Designing a minibinder against the enamine deaminase RidA

The target is RidA from Alphaproteobacteria: MDPAHLPHLDPALPFSAAVTAGGLVLLSGEIGVDAQGRLPDLLEDQAALLFANIERTLSRLGLDRSAIVKCTVMLADMADWDQFNRVYSRFFEGLPAPARSAFGCSGLALGAKVEMECIAVTR

The starting binder has 72 residues: RKWKPAGYTYVLFGNLLTVFSPQGEQLIVLKKKDINEKLEKFLKKLAKEKKVKYSWTYKDDEFTLTVYKEEN

Backbone model:
């Protein structure tokens, strides 16, 4: 019953991209950072890149966004709530909505406006 | 000789196109408005470096990309 670890693509980071255990896939939180460690200025662009990064991790496991059953959303500023929810809703359009927690925090890595982690299920 | 998909993937969501290597590395992030200007130059360089061929379209907000490698 050993967990399966999907390594992070950056070997310097002290965490896995995902861990599969007991039919669940536990994804690390993602932010909308590019390959040069830069964040787009706008929340909507950070969210779009964040979702692309989540889909990359899912595809490395042979999964897609339809496998997601839980999301945890962290916002650096709750004033971004409505704008983030519009982008979030488009990502899951046509799918059953995952369970979700969403809350504000005092700050995120690299000054990100949003971070999200997911739990998915294996087939 | 035959050509098969090389395992490159992409996500077009919001105003961004993101292209990933077969290993999941983020190779390029482009705004939609920049795709027609910048993507071909990137793909030509990729094709030389990785010995791949490619085909892409972007019109009417629909994007496709396939990257092929030679089958042994």
């Amino acid at each position: 019953m050993d967990p399966a670890h999907l390594p992070h693509l950056d070997p310097a980071l002290p965490f896995s991209a995902a861990v599969t255990a007991g039919g669940l896939v536990l994804l690390s939180g993602e932010i909308g950072v590019d390959a040069q460690g830069r964040l787009p200025d706008l929340l909507e662009d950070q969210a779009a890149l964040l979702f692309a990064n989540i889909e990359r991790t899912l595809s490395r496991l042979g999964l897609d966004r339809s496998a997601i059953v839980k999301c945890t959303v962290m916002l650096a500023d709750m004033a971004d709530w409505d704008q983030f929810n519009r982008v979030y809703s488009r990502f899951f359009e046509g799918l059953p909505a995952p369970a979700r927690s969403a809350f504000g925090c005092s700050g995120l890595a690299l000054g990100a406006k949003v971070e999200m982690e997911c739990i998915a299920v294996t087939r | 000789r035959k050509w098969k998909p090389a395992g490159y993937t992409y996500v077009l969501f919001g105003n961004l196109l993101t292209v990933f290597s077969p290993q999941g590395e983020q190779l390029i992030v482009l705004k939609k408005k920049d795709i027609n200007e910048k993507l071909e130059k990137f793909l030509k360089k990729l094709a030389k470096e990785k010995k791949v061929k490619y085909s892409w379209t972007y019109k009417d907000d629909e994007f496709t990309l396939t990257v092929y490698k030679e089958e042994n």

The site is a mostly helical face of the target, running from Glu44 to Arg60 and including Val87, Arg90 and Phe91, with the Val33 to Ala35 loop alongside. No experiment stands behind the structures or binding outcomes here; all are computed predictions. Each trial edits one binder residue in the parent, meaning the best design so far.

Trial 1. Val29 to Lys changes a strand residue that packs against target Leu49. What is the consequence for binding? Prediction: Greatly reduced binding. The variant has no reliable pose, probably because a charged side chain is a poor partner for leucine. The starting design remains the parent.

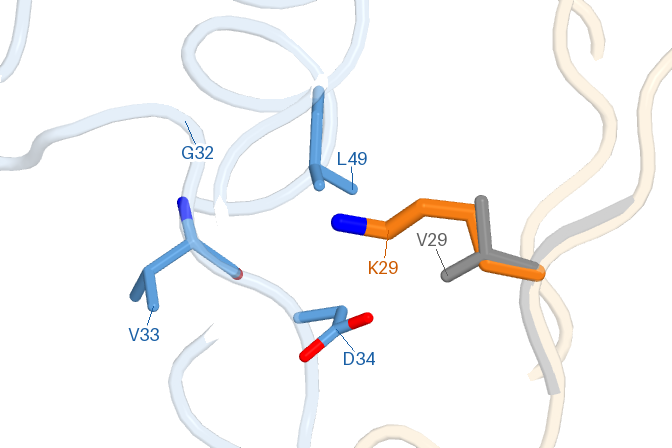
Val29 to Lys, overlaid on the parent's pose near target Asp34 and Leu49, with the old side chain gray, the new one orange and target residues blue. Only one of the repeated predictions is pictured each time, with dashes for its possible hydrogen bonds; the text follows the consensus of the predictions, so the two can differ.

Trial 2. Phe13 to Arg replaces a strand residue lying against target Ala48, Phe51, Val87, Arg90 and Phe91. Does the variant gain or lose affinity? Prediction: It loses much affinity. No convincing complex emerges. The edit likely forces a charge into a largely hydrophobic pocket, beside the target's own arginine, and it is dropped.

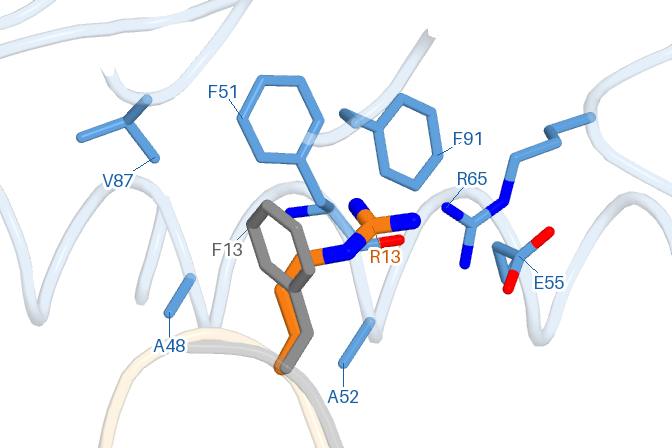
Phe13 to Arg, overlaid on the parent's pose near target Ala48, Phe51, Val87 and Phe91.

Trial 3. Phe13 to Leu changes the same residue, in the pocket around target Phe51 and Phe91. What is the expected affinity change? Prediction: An increase. Leucine keeps all of phenylalanine's partners, and binder Thr18 now packs against target Ala52. A smaller hydrophobic side chain may let the sheet settle more snugly. This variant becomes the parent.

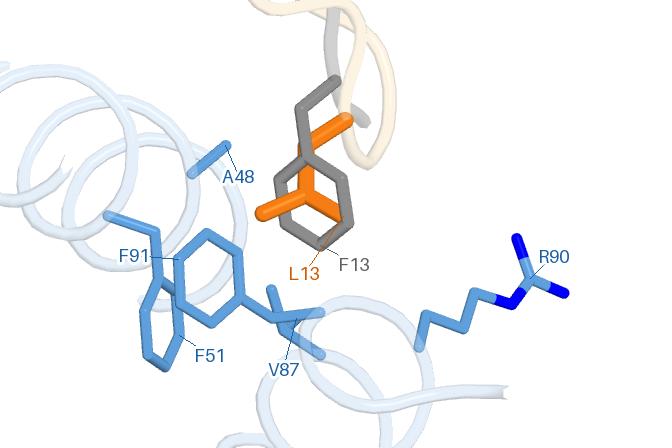
Phe13 to Leu, with target Ala48, Phe51, Val87, Arg90 and Phe91.

Trial 4. Gln26 to Met alters a loop residue that touches target Asp34 and hydrogen-bonds to Asn53 and the backbone of Val33 and Ala35. How does binding respond? Prediction: Enhanced binding. Methionine gives up those bonds and packs against Asp34 and Ala35. Binder Leu16 and Val29 meet target Leu49, as at the start, while binder Lys32 nears the like-charged target Arg90. Packing seems to outweigh the lost bonds, and Met26 is carried forward.

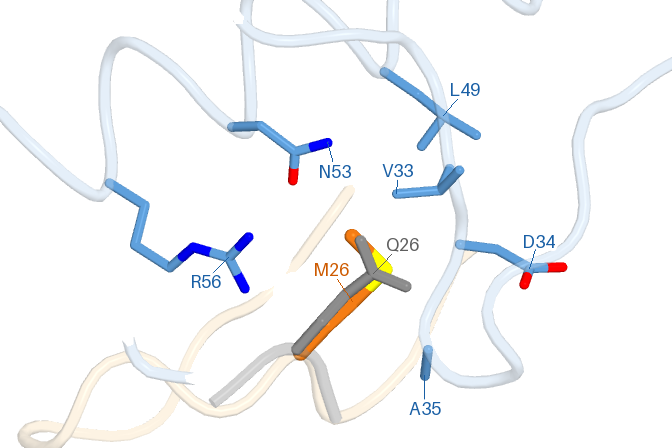
Gln26 to Met, with target Val33, Asp34, Ala35 and Asn53.

Trial 5. Phe20 to Leu swaps a strand residue resting on target Ala52 and Arg56. Is affinity gained or lost? Prediction: Much is lost. The binder's placement becomes uncertain. A flat aromatic ring can lie along an arginine side chain, and leucine probably cannot cover that surface. Phe20 stays.

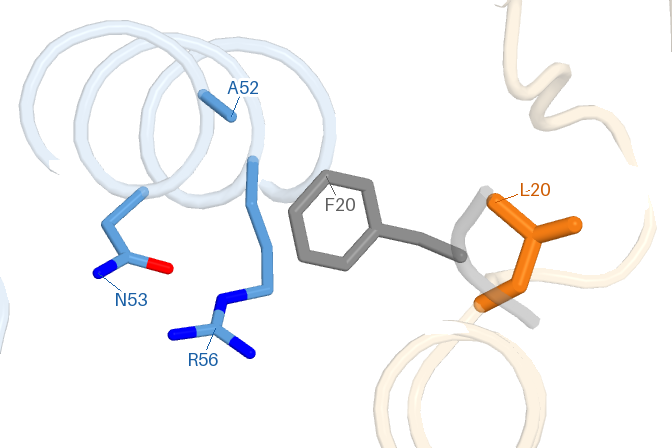
Phe20 to Leu, overlaid on the parent's pose near target Ala52, Asn53 and Arg56.

Trial 6. Thr9 to Ile changes a strand residue that only grazes target Ser59. What affinity change is expected? Prediction: A large increase. Isoleucine packs against Ser59. It retains the branching that suits a strand while trading a hydroxyl for more hydrocarbon, which plausibly extends the interface. This variant is the new parent.

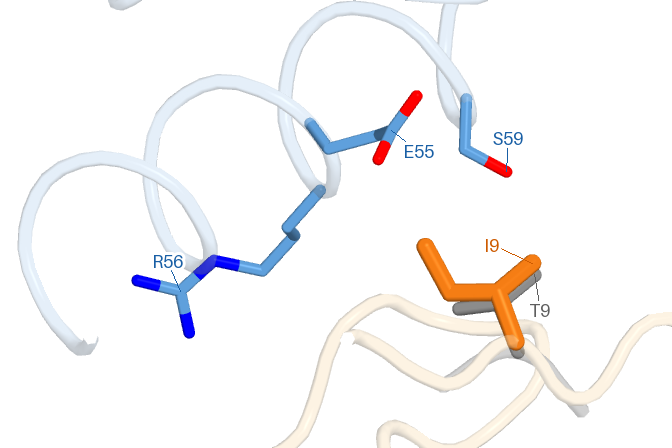
Thr9 to Ile, with target Glu55, Arg56 and Ser59.

Trial 7. Phe20 to Ile replaces the ring that lies on target Ala52 and Arg56. What does this mean for binding? Prediction: Sharply reduced binding. No dependable pose is found. Together with the leucine variant, this suggests that hydrophobicity alone is insufficient here and the ring's size or shape matters. The parent keeps Phe20.

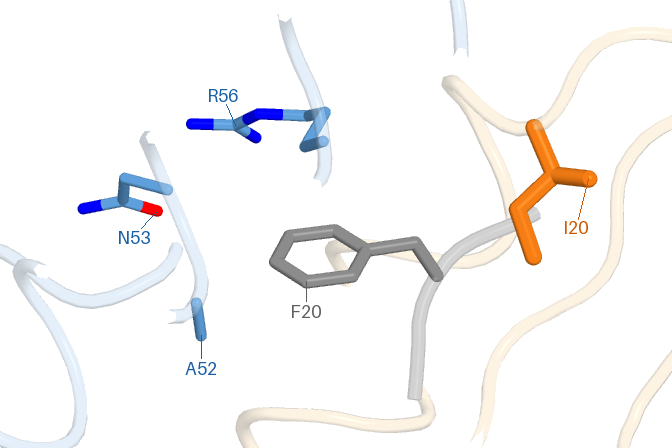
Phe20 to Ile, overlaid on the parent's pose near target Ala52, Asn53 and Arg56.

Trial 8. Gln23 to Asp edits a loop residue that brushes target Leu9 and Arg60. Does affinity rise or fall? Prediction: Neither; it is about the same. Aspartate still skims Leu9 but forms no salt bridge with Arg60. The position is probably too peripheral to matter much, and the edit is not kept.

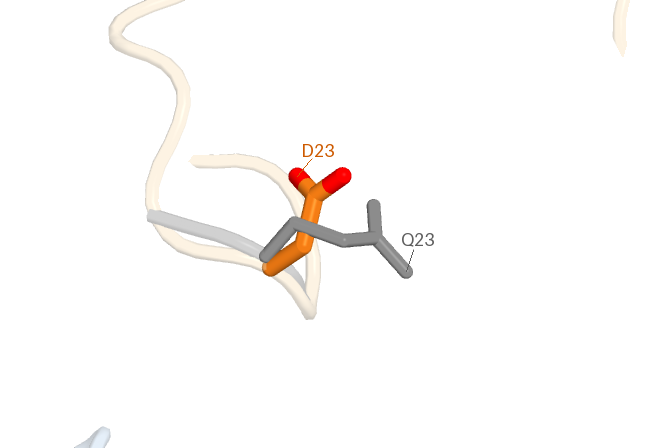
Gln23 to Asp, with no target residue close enough to draw.

Trial 9. Val29 to Ser replaces a side chain packed against target Leu49. What is the expected effect on affinity? Prediction: A large decrease. Serine hardly reaches Leu49, and binder Met26 picks up a contact there without making up the loss. Since both lysine and serine fare badly, the position appears to need nonpolar bulk. Val29 stays.

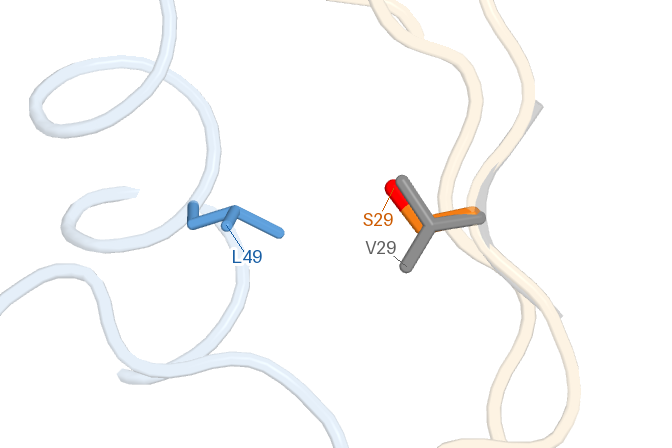
Val29 to Ser, with target Leu49.

Trial 10. Val11 to Met changes a strand residue that sits on target Ala52 and Glu55. What is the binding consequence? Prediction: Greatly reduced binding. The complex has no trustworthy arrangement. Methionine is longer and unbranched, and may fit poorly where sheet and helix lie close. The parent stands.

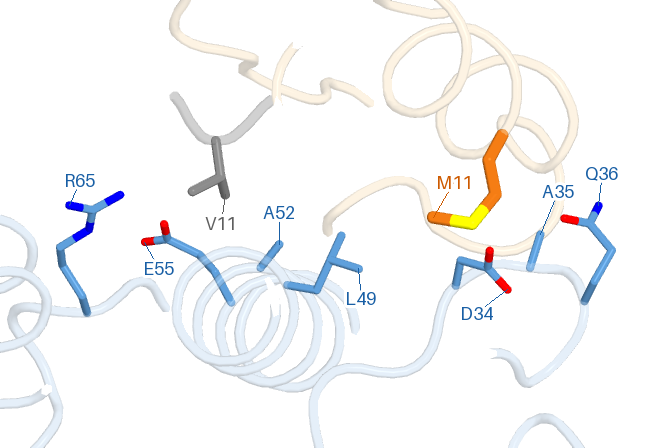
Val11 to Met, overlaid on the parent's pose near target Leu49, Ala52 and Glu55.

Trial 11. Gly14 to Asp adds a side chain to a loop residue in slight contact with target Glu44. Does the variant gain or lose affinity? Prediction: It loses heavily. No reliable pose remains. Aspartate may repel Glu44, or the turn may need glycine's backbone freedom; this trial cannot separate the two. Gly14 is retained.

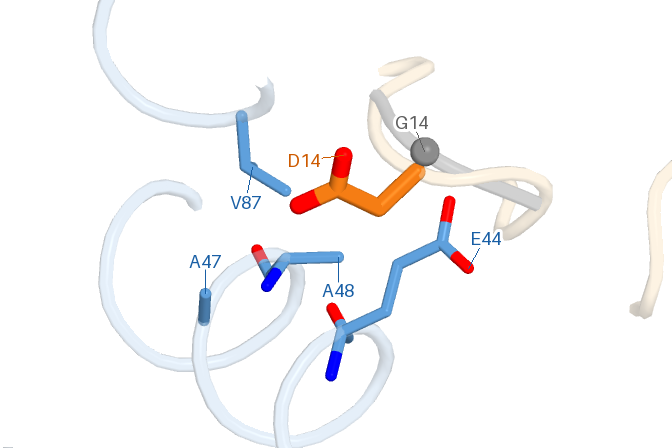
Gly14 to Asp, overlaid on the parent's pose near target Glu44, Ala48 and Val87.

Trial 12. Asn15 to His alters the next loop residue, which lightly touches target Glu44 and Asp45. What change in affinity is expected? Prediction: A steep decrease. The variant's position on the target is unresolved. Such slight contacts do not explain the result, though asparagine often supports tight turns. The edit is discarded.

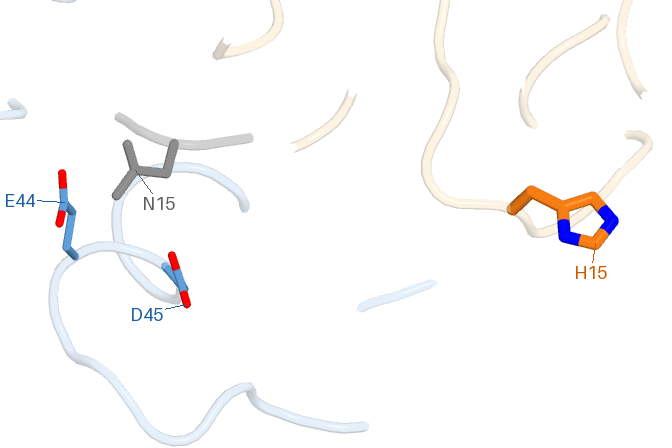
Asn15 to His, overlaid on the parent's pose near target Glu44 and Asp45.

Trial 13. Thr18 to Trp changes a strand residue packed against target Ala52. What follows for binding? Prediction: Much reduced binding. No credible pose appears. Tryptophan is likely too bulky for this spot and would hold the sheet away from the helix. Thr18 stays.

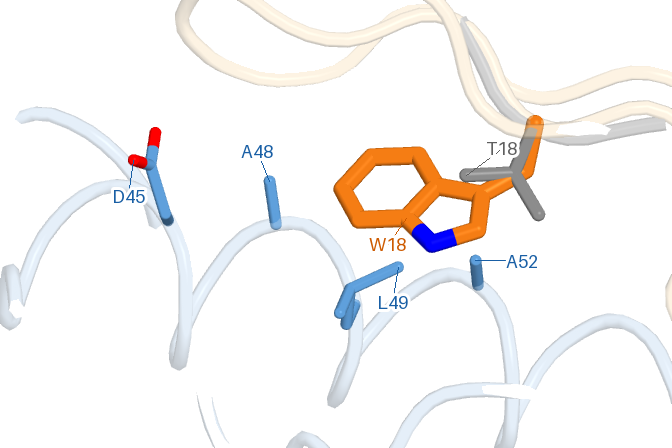
Thr18 to Trp, overlaid on the parent's pose near target Ala48, Leu49 and Ala52.

Trial 14. Lys38 to Glu reverses the charge of a helix residue with no lasting target contact. Is affinity gained or lost? Prediction: Neither; it is essentially unchanged. Glutamate makes no steady contact either, so the charge here probably matters little. The parent keeps Lys38.

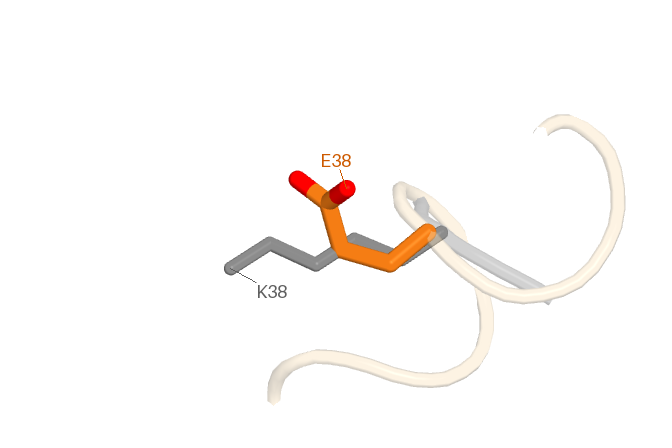
Lys38 to Glu, with no target residue near enough to show.

Trial 15. Val11 to Ala shortens the side chain that meets target Ala52 and Glu55. What is the expected affinity change? Prediction: A large decrease. The binder has no well-defined pose. Alanine probably leaves a gap, and with methionine also faring badly, valine's size and branching seem closely matched to the site. Val11 stays.

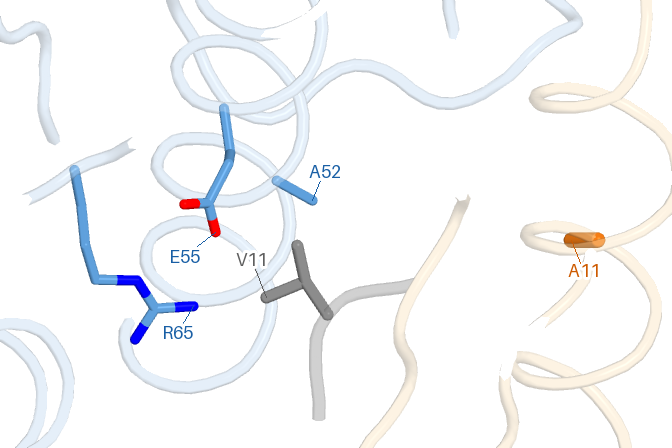
Val11 to Ala, overlaid on the parent's pose near target Ala52, Glu55 and Arg65.

Trial 16. Ile9 to Arg replaces the residue packed against target Ser59. How is binding affected? Prediction: Greatly reduced binding. No convincing pose is obtained. Arginine likely sacrifices compact packing and brings positive charge near target Arg56 and Arg60. Ile9 is retained.

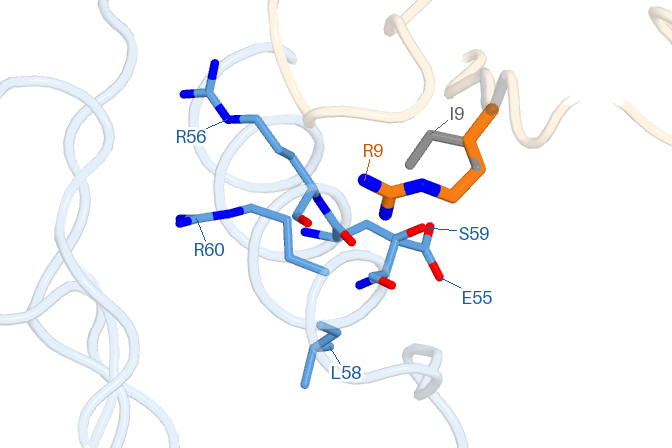
Ile9 to Arg, overlaid on the parent's pose near target Arg56, Ser59 and Arg60.

The best design is the one from trial 6, carrying Phe13 to Leu, Gln26 to Met and Thr9 to Ile. Its interface is modelled with confidence, and it is predicted to bind far better than the starting design.

Its sequence is: RKWKPAGYIYVLLGNLLTVFSPQGEMLIVLKKKDINEKLEKFLKKLAKEKKVKYSWTYKDDEFTLTVYKEEN

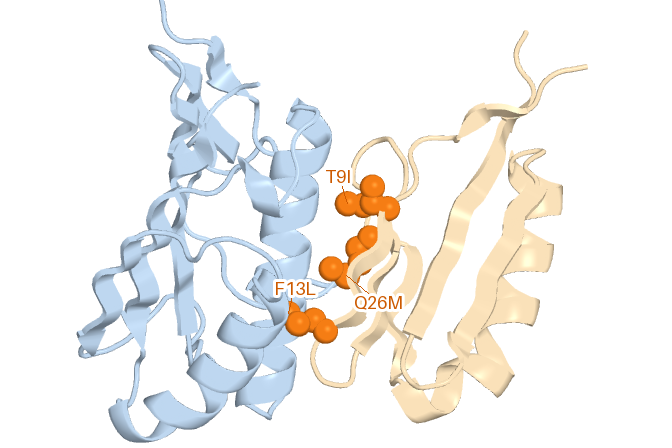
The final complex, with the target pale blue, the binder pale orange and the side chains that differ from the start as orange spheres.

For this target, the predictions favor a closely fitted, mostly hydrophobic sheet laid against the helical face. Binder position 13 prefers leucine in the pocket of target Ala48, Phe51, Val87, Arg90 and Phe91. Binder Val11 and Thr18 supply compact, branched side chains over target Ala52, while position 20 favors an aromatic ring across Ala52 and Arg56. Target Leu49 is best met by nonpolar bulk at binder position 29. At the edges, binder Ile9 suits target Ser59, and binder Met26 suits target Asp34 and Ala35. Two further contacts persist but are untested: binder Leu16 packs on target Asp45, Ala48 and Leu49, and binder Gly24 makes a backbone hydrogen bond to target Arg56.

The predictions disfavor positive charge at binder positions 9, 13 and 29, serine at 29, a longer or shorter side chain at 11, great bulk at 18 and aliphatic replacements at 20. They also favor leaving the Gly14 and Asn15 turn intact, while the charge edits tried at 23 and 38 make little difference.